Engineer: The target is the chemotaxis phosphatase CheX from Nocardioidaceae, or possibly one domain of it: MTTTDTHLPVTKDVRDLLVGLLGKDVTLSPIGPLAPGPATPASVALYTDDSLQLRAVIACDLGFSARAAAALALMPPSSADAALEEGALDETLRDNLYEVLNIAASLFNVDDAPHVKLYDLHPAGPPLPPDVRVRTLTLGRREDLAVEIAGYGTGRLSIVLC

The starting design is an 88-residue minibinder: MSKEELEYERLKEFLRVNKEMLREFKESVEKGDFDPSILLKQVEDSIKVIEKSGLKKYDKLLKEYKELAKEMREVVKKWRERQRKKRR

Predicted complex (target, then binder):
């Protein structure tokens, strides 16, 4: 059943998903918002309902993008560090990040909430389309999290409902 | 961090970023098809949030948001005029 309100995951559920998926201890804490731009590269995942209406976005700074992607595949932390130095994700890291964000759709899919799926991923590096960027700046129902992935390092993650 | 502290930090950061995006849009207005009314809508929504709060600590921030909205309305108006001329 679809409702009018997309579910905003609680921080515990976000942590548990990442721990289970990455096989690493993960610490989350609230911080100021991730605001993607030329000086702050970020990946943005778009989640739509069955009518292709945009319901949520997840923004990941380059740190989270590279480190979660590397951790998923048990790649060395130095692979993530290289992406940070380059300012972009290579194809392997992009594919791995896509998998993380595809599975993260389950965070929204609770009883009495609209079912959503990952519609598209704009990887960190290339400029974001302005309309995608604006959606990451939406006030209201959002979580802004600092993420520490054991063995890999830190990143920033924002979950924003539309 | 409290909900109120998080909201204040969000409003501050989004003001900064909306100014940045408006500047970028103005520098490339002849080349883009991006409708700037999306920026204006977000700034207007933020003004509503601040006004609903009624908190005096937001007075300076509200003034800055209102000044930005005024500037964005002029940019939207000019963009719409250019779109009408392109159609003719």
């Amino acid at each position: 059943m679809t409702t009018t309100d997309t579910h905003l995951p609680v921080t515990k559920d976000v942590r548990d998903l990442l721990v289970g998926l990455l096989g690493k201890d993960v610490t989350l804490s609230p911080i100021g918002p991730l605001a993607p731009g030329p000086a702050t590269p970020a990946s943005v995942a778009l989640y739509t309902d069955d009518s292709l209406q945009l319901r949520a976005v997840i923004a990941c700074d380059l740190g989270f993008s590279a480190r979660a992607a590397a951790a998923l595949a048990l790649m060395p932390p130095s692979s993530a560090d290289a992406a940070l130095e380059e300012g972009a994700l290579d194809e392997t890291l992009r594919d791995n990040l896509y998998e993380v964000l595809n599975i993260a759709a389950s965070l929204f899919n609770v009883d009495d909430a609209p079912h959503v799926k990952l519609y598209d991923l704009h990887p960190a590096g290339p400029p974001l389309p302005p309309d995608v960027r604006v959606r990451t700046l939406t006030l209201g129902r959002r979580e802004d999290l600092a993420v520490e992935i054991a063995g890999y390092g830190t990143g920033r993650l924002s979950i924003v409902l539309c | 961090m409290s909900k109120e502290e998080l909201e204040y930090e969000r409003l501050k950061e989004f003001l900064r970023v909306n100014k940045e995006m408006l500047r970028e849009f103005k520098e490339s207005v002849e080349k883009g098809d991006f409708d700037p009314s999306i920026l204006l809508k977000q700034v207007e929504d933020s003004i509503k949030v601040i006004e609903k709060s009624g908190l005096k600590k937001y007075d300076k921030l509200l003034k800055e948001y209102k000044e930005l909205a005024k500037e964005m309305r002029e940019v939207v108006k000019k963009w719409r005029e250019r779109q009408r001329k392109k159609r003719r």

How does it sit?

Analyst: Its first helix does most of the touching. Leu6, Arg10, Leu11, Glu13, Phe14 and Val17 cover the target's Pro30 to Ala35 stretch and its Leu137, Leu139 and Arg142. Arg10 forms a salt bridge with target Asp144, as Glu20 and Glu24 do with target Arg133. The binder's Met21, loop residue Phe34, and second-helix Ile38 and Gln42 lie along the target from Pro130 to Leu137. Every structure here, and every verdict on binding, is computed rather than measured.

Engineer: What happens with Glu9 to Leu and Gly32 to Ser in the binder?

Analyst: The pair is expected to help, and this design becomes the template, the best so far and the base for further substitutions. Glu9 only grazes target Pro33, whereas Leu9 rests against target Gly32, where exposed backbone may suit a nonpolar neighbor. The binder's loop position 32 has no lasting contact either way. Neither substitution can be credited separately.

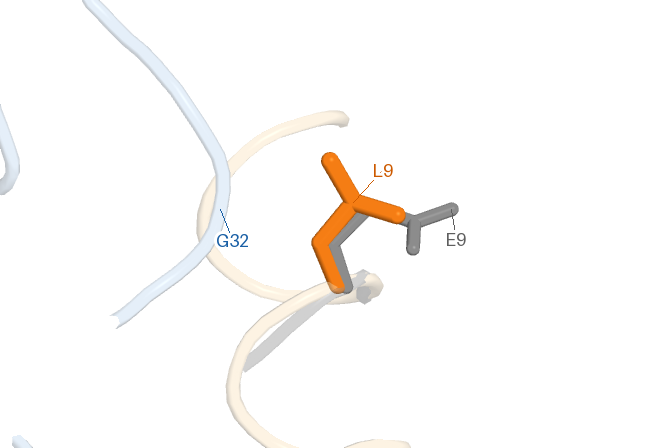
Glu9 to Leu beside target Gly32, with the old side chain gray, the new one orange and the target blue. Only one of the repeated predictions is pictured each time, with dashes for its possible hydrogen bonds; only those that persist from model to model count as bonds in the text.

Engineer: And Arg10 to Ala?

Analyst: That is expected to hurt. Alanine still touches target Pro33, but gives up the salt bridge to Asp144 and the packing on Arg142. The binder's Leu6 and Phe14 also lose contacts. Arginine's reach and pairing apparently outweigh the cost of lying near another positive charge.

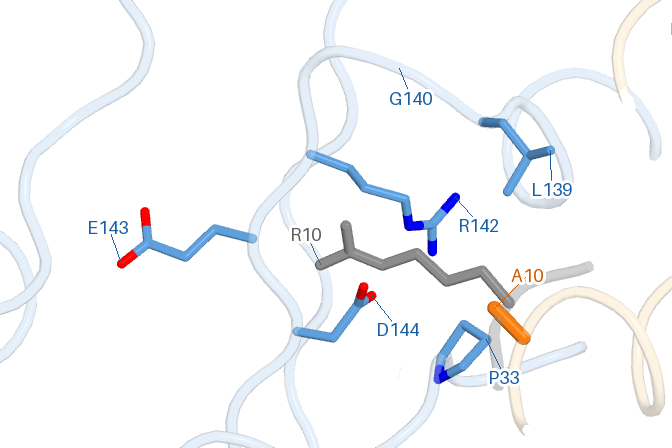
Arg10 to Ala near target Pro33, Arg142 and Asp144.

Engineer: What about Gln83 to Met?

Analyst: Predicted binding stays about the same, and so does the template. This position is on the third helix, and neither side chain makes lasting contact with the target.

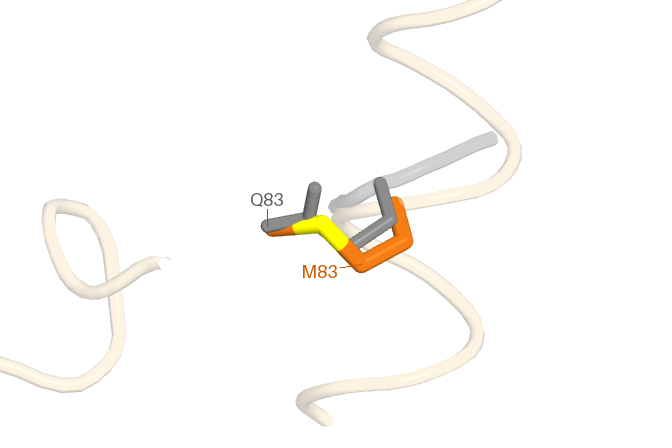
Gln83 to Met, with no target residue close enough to draw.

Engineer: Suppose we combine Phe14 to Arg with Gln42 to Glu.

Analyst: By the model, that design is far less likely to bind. Phe14 spans target Pro33, Leu137, Leu139 and Arg142. Arginine keeps the two leucines and hydrogen-bonds to the Leu137 backbone, but loses the others. Position 42 moves from target Leu137 to Val134, and binder Val49 leaves target Leu139. Putting charges against a largely nonpolar patch is a plausible cause, though the two effects are mixed.

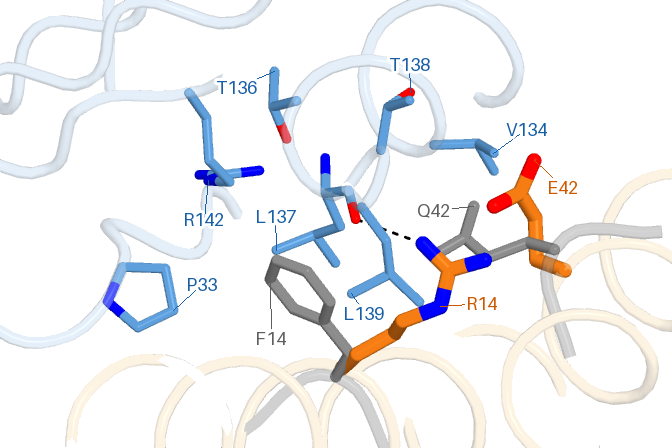
Phe14 to Arg and Gln42 to Glu near target Pro33, Val134, Leu137, Leu139 and Arg142.

Engineer: How do Leu6 to Glu and Glu13 to Asn fare?

Analyst: They are expected to hurt badly. In the template, Leu6 lies against target Pro30, and Glu13 against Pro33 and Ala35. A charge and a shorter side chain may suit those nonpolar surfaces poorly, but the model cannot place this design reliably, so there are no new contacts to check.

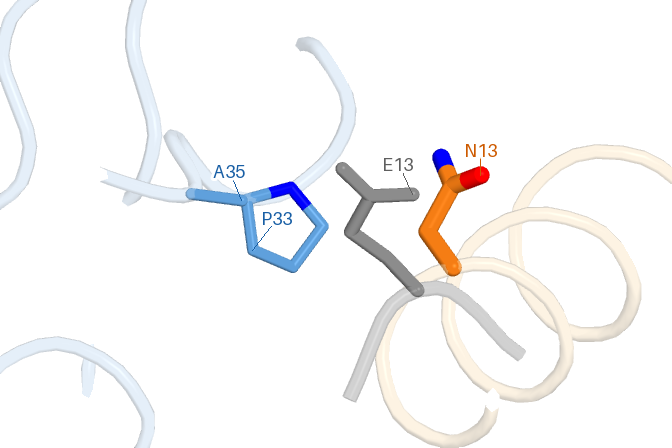
Glu13 to Asn beside target Pro33 and Ala35.

Engineer: What does Ile38 to Lys do?

Analyst: It makes binding more likely, by the model, and gives us a new template. Isoleucine here on the second helix touches target Asp131 and Val134, offering the acid no partner. Lysine trades that packing for a salt bridge with Asp131. As this is a lone substitution, the charge pairing is a reasonable explanation.

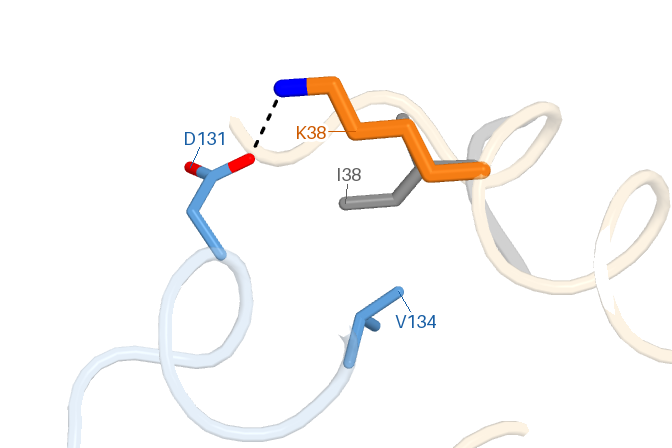
Ile38 to Lys beside target Asp131 and Val134.

Engineer: Take Glu24 to Tyr together with Phe34 to Ile.

Analyst: Predicted binding falls sharply. The template's Glu24 pairs with target Arg133, and its Phe34 covers target Pro130, Asp131 and Val134. Tyrosine lacks the charge and isoleucine the broad ring. Either could matter, but the design has no trustworthy placement to show which.

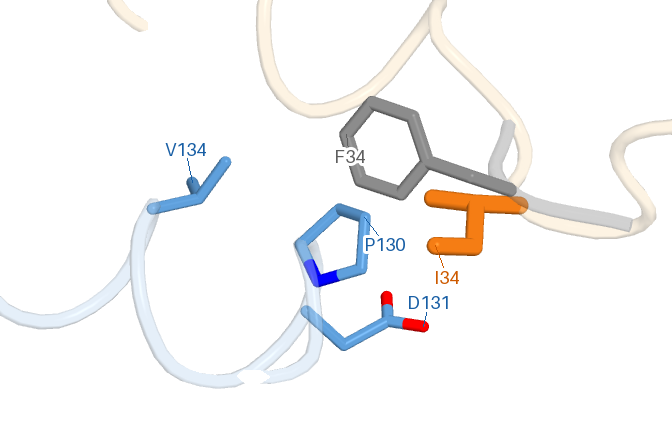
Phe34 to Ile, laid onto the earlier design's pose, near target Pro130, Asp131 and Val134.

Engineer: And Glu13 to Ile by itself?

Analyst: That is expected to hurt a great deal. Glutamate lies across target Pro33 and Ala35, while isoleucine reaches only Pro33, and binder Gln42 gains contact with target Val134. Isoleucine's branching near the backbone may fit less well, but these small changes do not explain so large a drop.

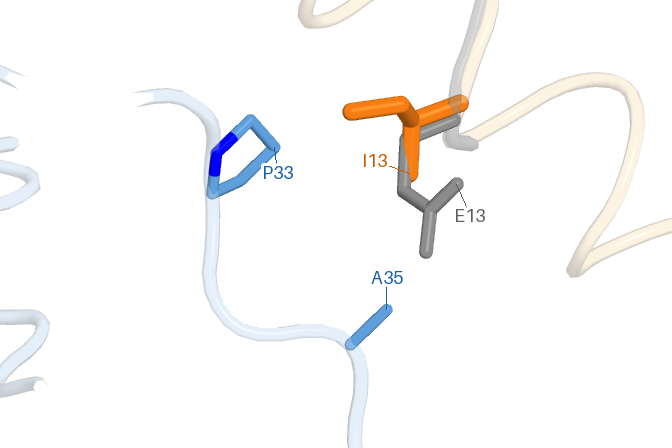
Glu13 to Ile beside target Pro33 and Ala35.

Engineer: What if Arg10 to Leu comes with Glu24 to Leu?

Analyst: The design is much less likely to bind, by the model. Leu10 keeps target Pro33 and Arg142 and adds Leu137 and Leu139, but cannot pair with Asp144. Leu24 loses the bridge to target Arg133 and finds no replacement. The binder shifts, rearranging contacts along its first helix. The new nonpolar packing seems not to repay two lost salt bridges.

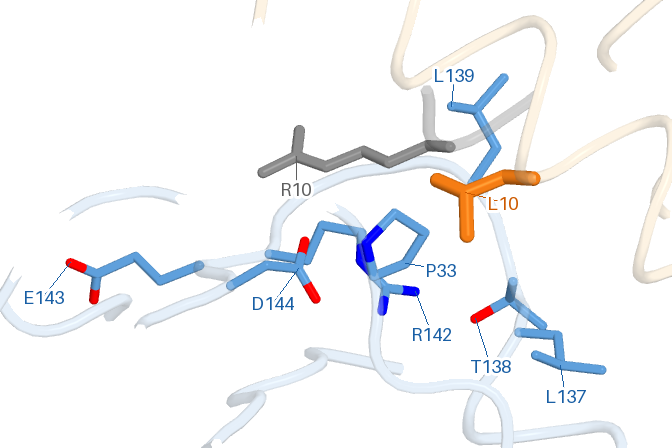
Arg10 to Leu among target Pro33, Leu137, Leu139, Arg142 and Asp144.

Engineer: How about Glu7 to Gln with Leu11 to Ile?

Analyst: The model expects these to help, and the template takes both. Glu7 has no lasting contact, whereas Gln7 hydrogen-bonds to the backbone of target Leu139. Its amide can donate a hydrogen bond, which charged glutamate cannot. Ile11 packs on that same leucine, as Leu11 does. The binder's Phe14, Lys38 and Gln42 gain packing, while Leu6 loses target Pro30, Leu9 loses Gly32 and Glu13 loses Ala35. The new bond may contribute, but it is not isolated.

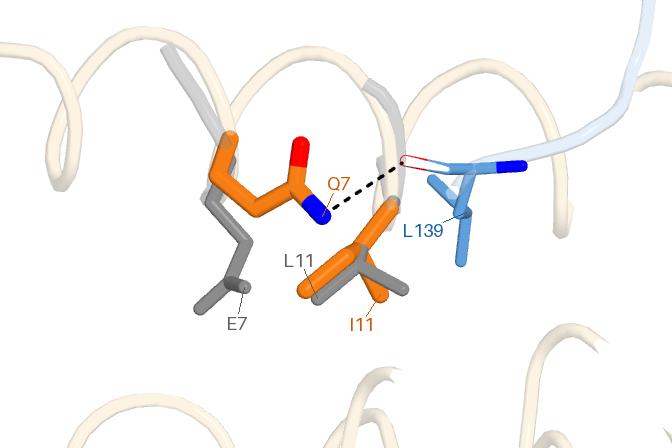
Leu11 to Ile and Glu7 to Gln beside target Leu139.

Engineer: What comes of Arg10 to Lys plus Phe34 to Ile?

Analyst: A large loss in predicted binding. Lysine keeps target Pro33 and the Asp144 bridge, and remains near Arg142's positive charge without packing on it. Ile34 retains only target Pro130, letting go of Asp131 and Val134. The Gln7 hydrogen bond and Leu6's contact with target Ile31 go too. Preserving the charge is not enough here, though either substitution could be responsible.

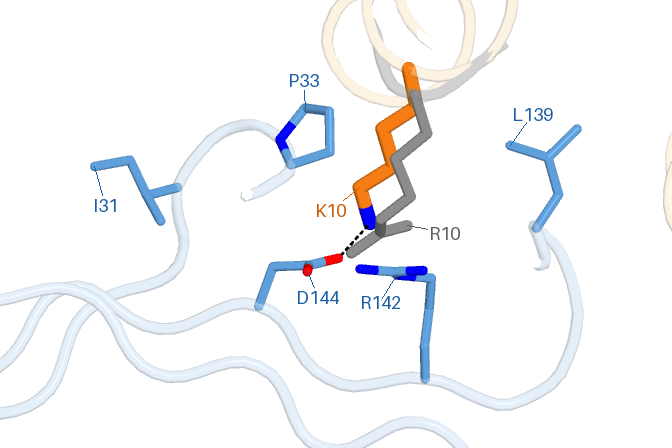
Arg10 to Lys near target Pro33, Arg142 and Asp144.

Engineer: And Leu39 to Ile with Ile50 to Val?

Analyst: They are expected to hurt. On the second helix, Leu39 packs against target Val134 and Ile50 against target Leu139, and both replacements only brush those partners. Despite small gains at Leu6 and Glu13, the binder loses Gln7's hydrogen bond, Glu20's salt bridge and Met21's contact with target Pro130. Shorter reach probably loosens the fit.

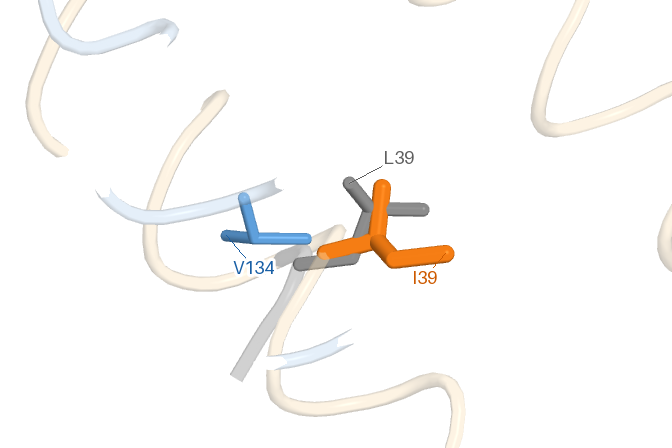
Leu39 to Ile beside target Val134.

Engineer: Consider Glu13 to Asp and Leu39 to Phe.

Analyst: By the model, binding becomes far less likely. Aspartate keeps the charge but is a carbon shorter, and only skims target Pro33 and Ala35. Phe39 still packs on target Val134. Binder Ser46 gains a hydrogen bond to the target's Leu139 backbone, but Gln7 loses its own, and the Glu20 bridge and Met21's contact with Pro130 disappear.

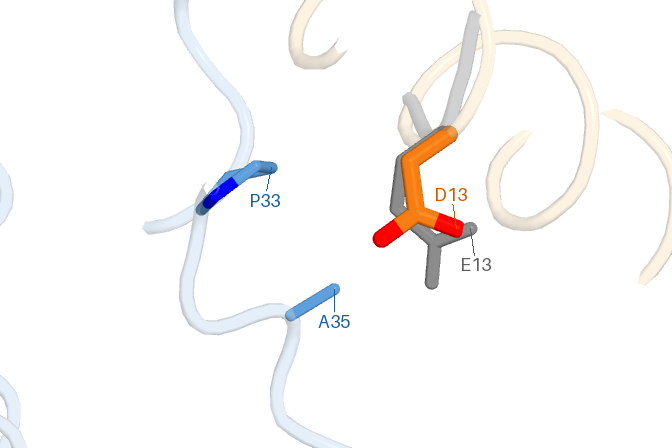
Glu13 to Asp beside target Pro33 and Ala35.

Engineer: What about Gln7 to Asn, also with Leu39 to Phe?

Analyst: That too is expected to hurt severely. Asparagine seems too short to reach the target's Leu139 backbone. Phe39 stays on target Val134, Ser46 again gains its bond, and Glu20 and Met21 lose the same contacts. Phe34 also leaves Val134. The repeated pattern suggests the bulkier ring disturbs its surroundings, although Phe39 never appears alone.

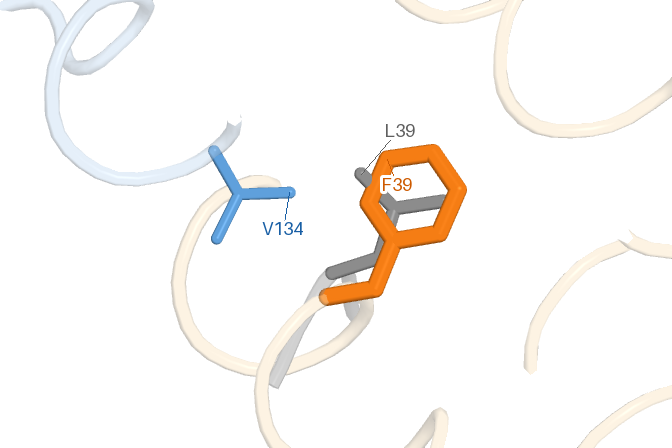
Leu39 to Phe beside target Val134.

Engineer: How does Lys38 to Arg compare?

Analyst: It is about as likely to bind, by the model, so the template keeps lysine. Both side chains pack on target Asp131 and form the salt bridge, and binder Glu13 regains target Ala35. A long, positive side chain seems to be what counts.

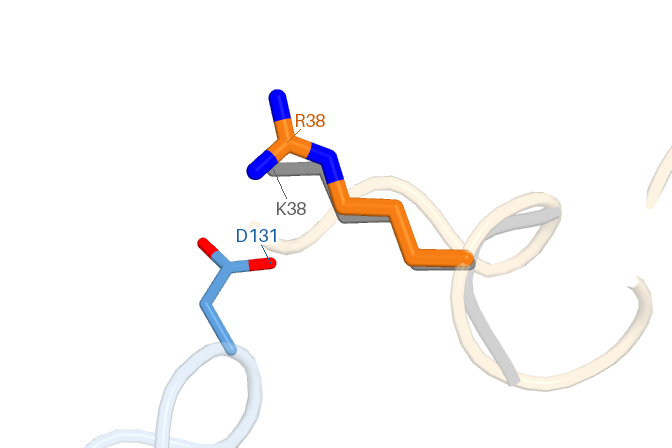
Lys38 to Arg beside target Asp131.

Engineer: And Met21 to Phe with Gln42 to Glu?

Analyst: Predicted binding declines. Phe21 keeps methionine's contacts with target Pro130, Arg133 and Val134 and adds Leu137. Glu42 keeps Val134, gives up Leu137 and hydrogen-bonds to target Thr138. The binder's Val17 and Glu24 gain packing, but Glu20 loses its bridge and Val49 leaves target Gly140. Those losses may outweigh the gains, with neither substitution singled out.

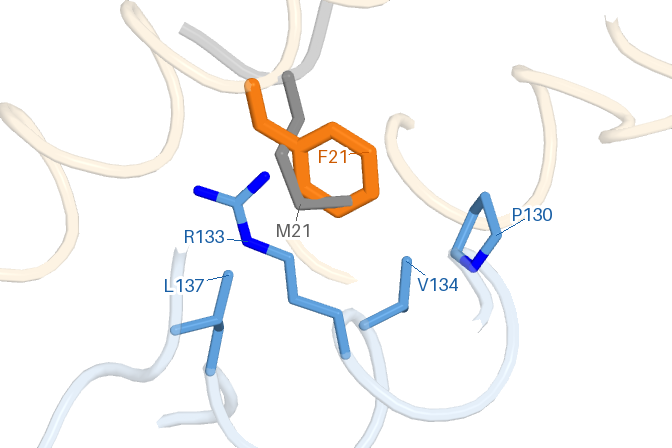
Met21 to Phe among target Pro130, Arg133, Val134 and Leu137.

Engineer: What happens with Gln7 to Arg and Arg10 to Phe?

Analyst: The model expects them to hurt greatly. Arg7 makes no lasting contact, so the bond to target Leu139 is gone. Phe10 lies on target Gly32 and Pro33, without Arg142 or the Asp144 bridge. Binder Leu6 and Val49 each lose a contact as well. Removing two polar anchors together is the likely cause.

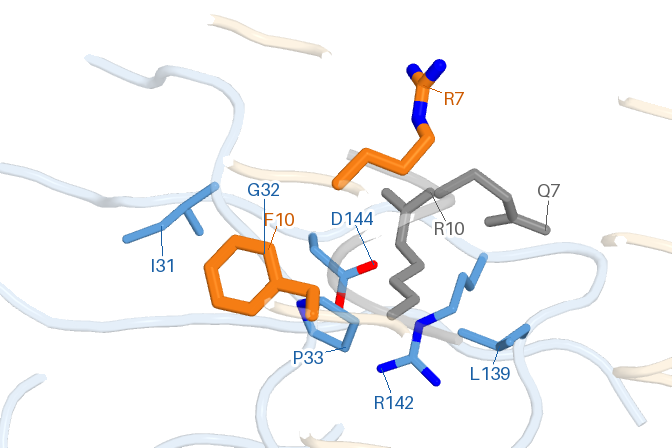
Arg10 to Phe and Gln7 to Arg near target Gly32, Pro33, Leu139, Arg142 and Asp144.

Engineer: Which design is best overall?

Analyst: The template carrying Glu7 to Gln, Glu9 to Leu, Leu11 to Ile, Gly32 to Ser and Ile38 to Lys. By the model it is far more likely to bind than the start, and its interface is confidently predicted. Its sequence is: MSKEELQYLRIKEFLRVNKEMLREFKESVEKSDFDPSKLLKQVEDSIKVIEKSGLKKYDKLLKEYKELAKEMREVVKKWRERQRKKRR

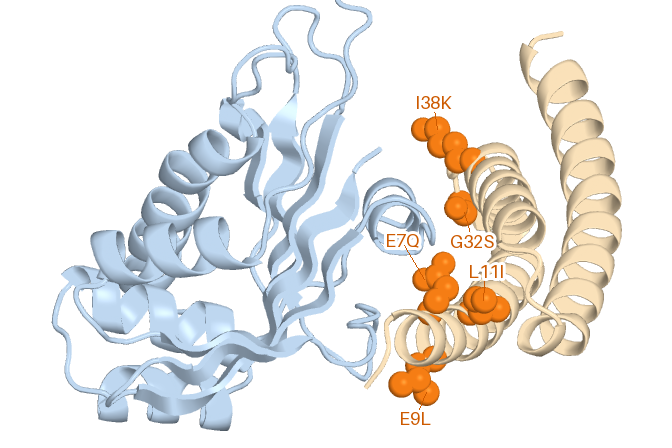
The whole final complex, with the target pale blue, the binder pale orange and side chains that differ from the start as orange spheres.

Engineer: So what does this target want from a binder?

Analyst: The predictions favor closely fitted nonpolar packing bordered by matched charges. The binder's Phe14 spreads from target Pro33 to Leu137 and Leu139, supported by Ile11, Val17, Val49 and Ile50. Its Met21, Phe34, Leu39 and Gln42 surround target Val134, and Leu6 covers target Ile31.

Around that, they favor arginine at binder position 10 for target Asp144, lysine or arginine at 38 for Asp131, glutamates at 20 and 24 for Arg133, and glutamine at 7 for the Leu139 backbone. Glutamate is preferred at 13, against target Pro33, for reasons that remain unclear.

They argue against trading salt bridges for nonpolar contact, putting charge on the leucine patch, and shortening or enlarging side chains that already fit. The evidence is firmest at positions 10, 13 and 38, where substitutions appear alone; the rest comes from pairs or from contacts only.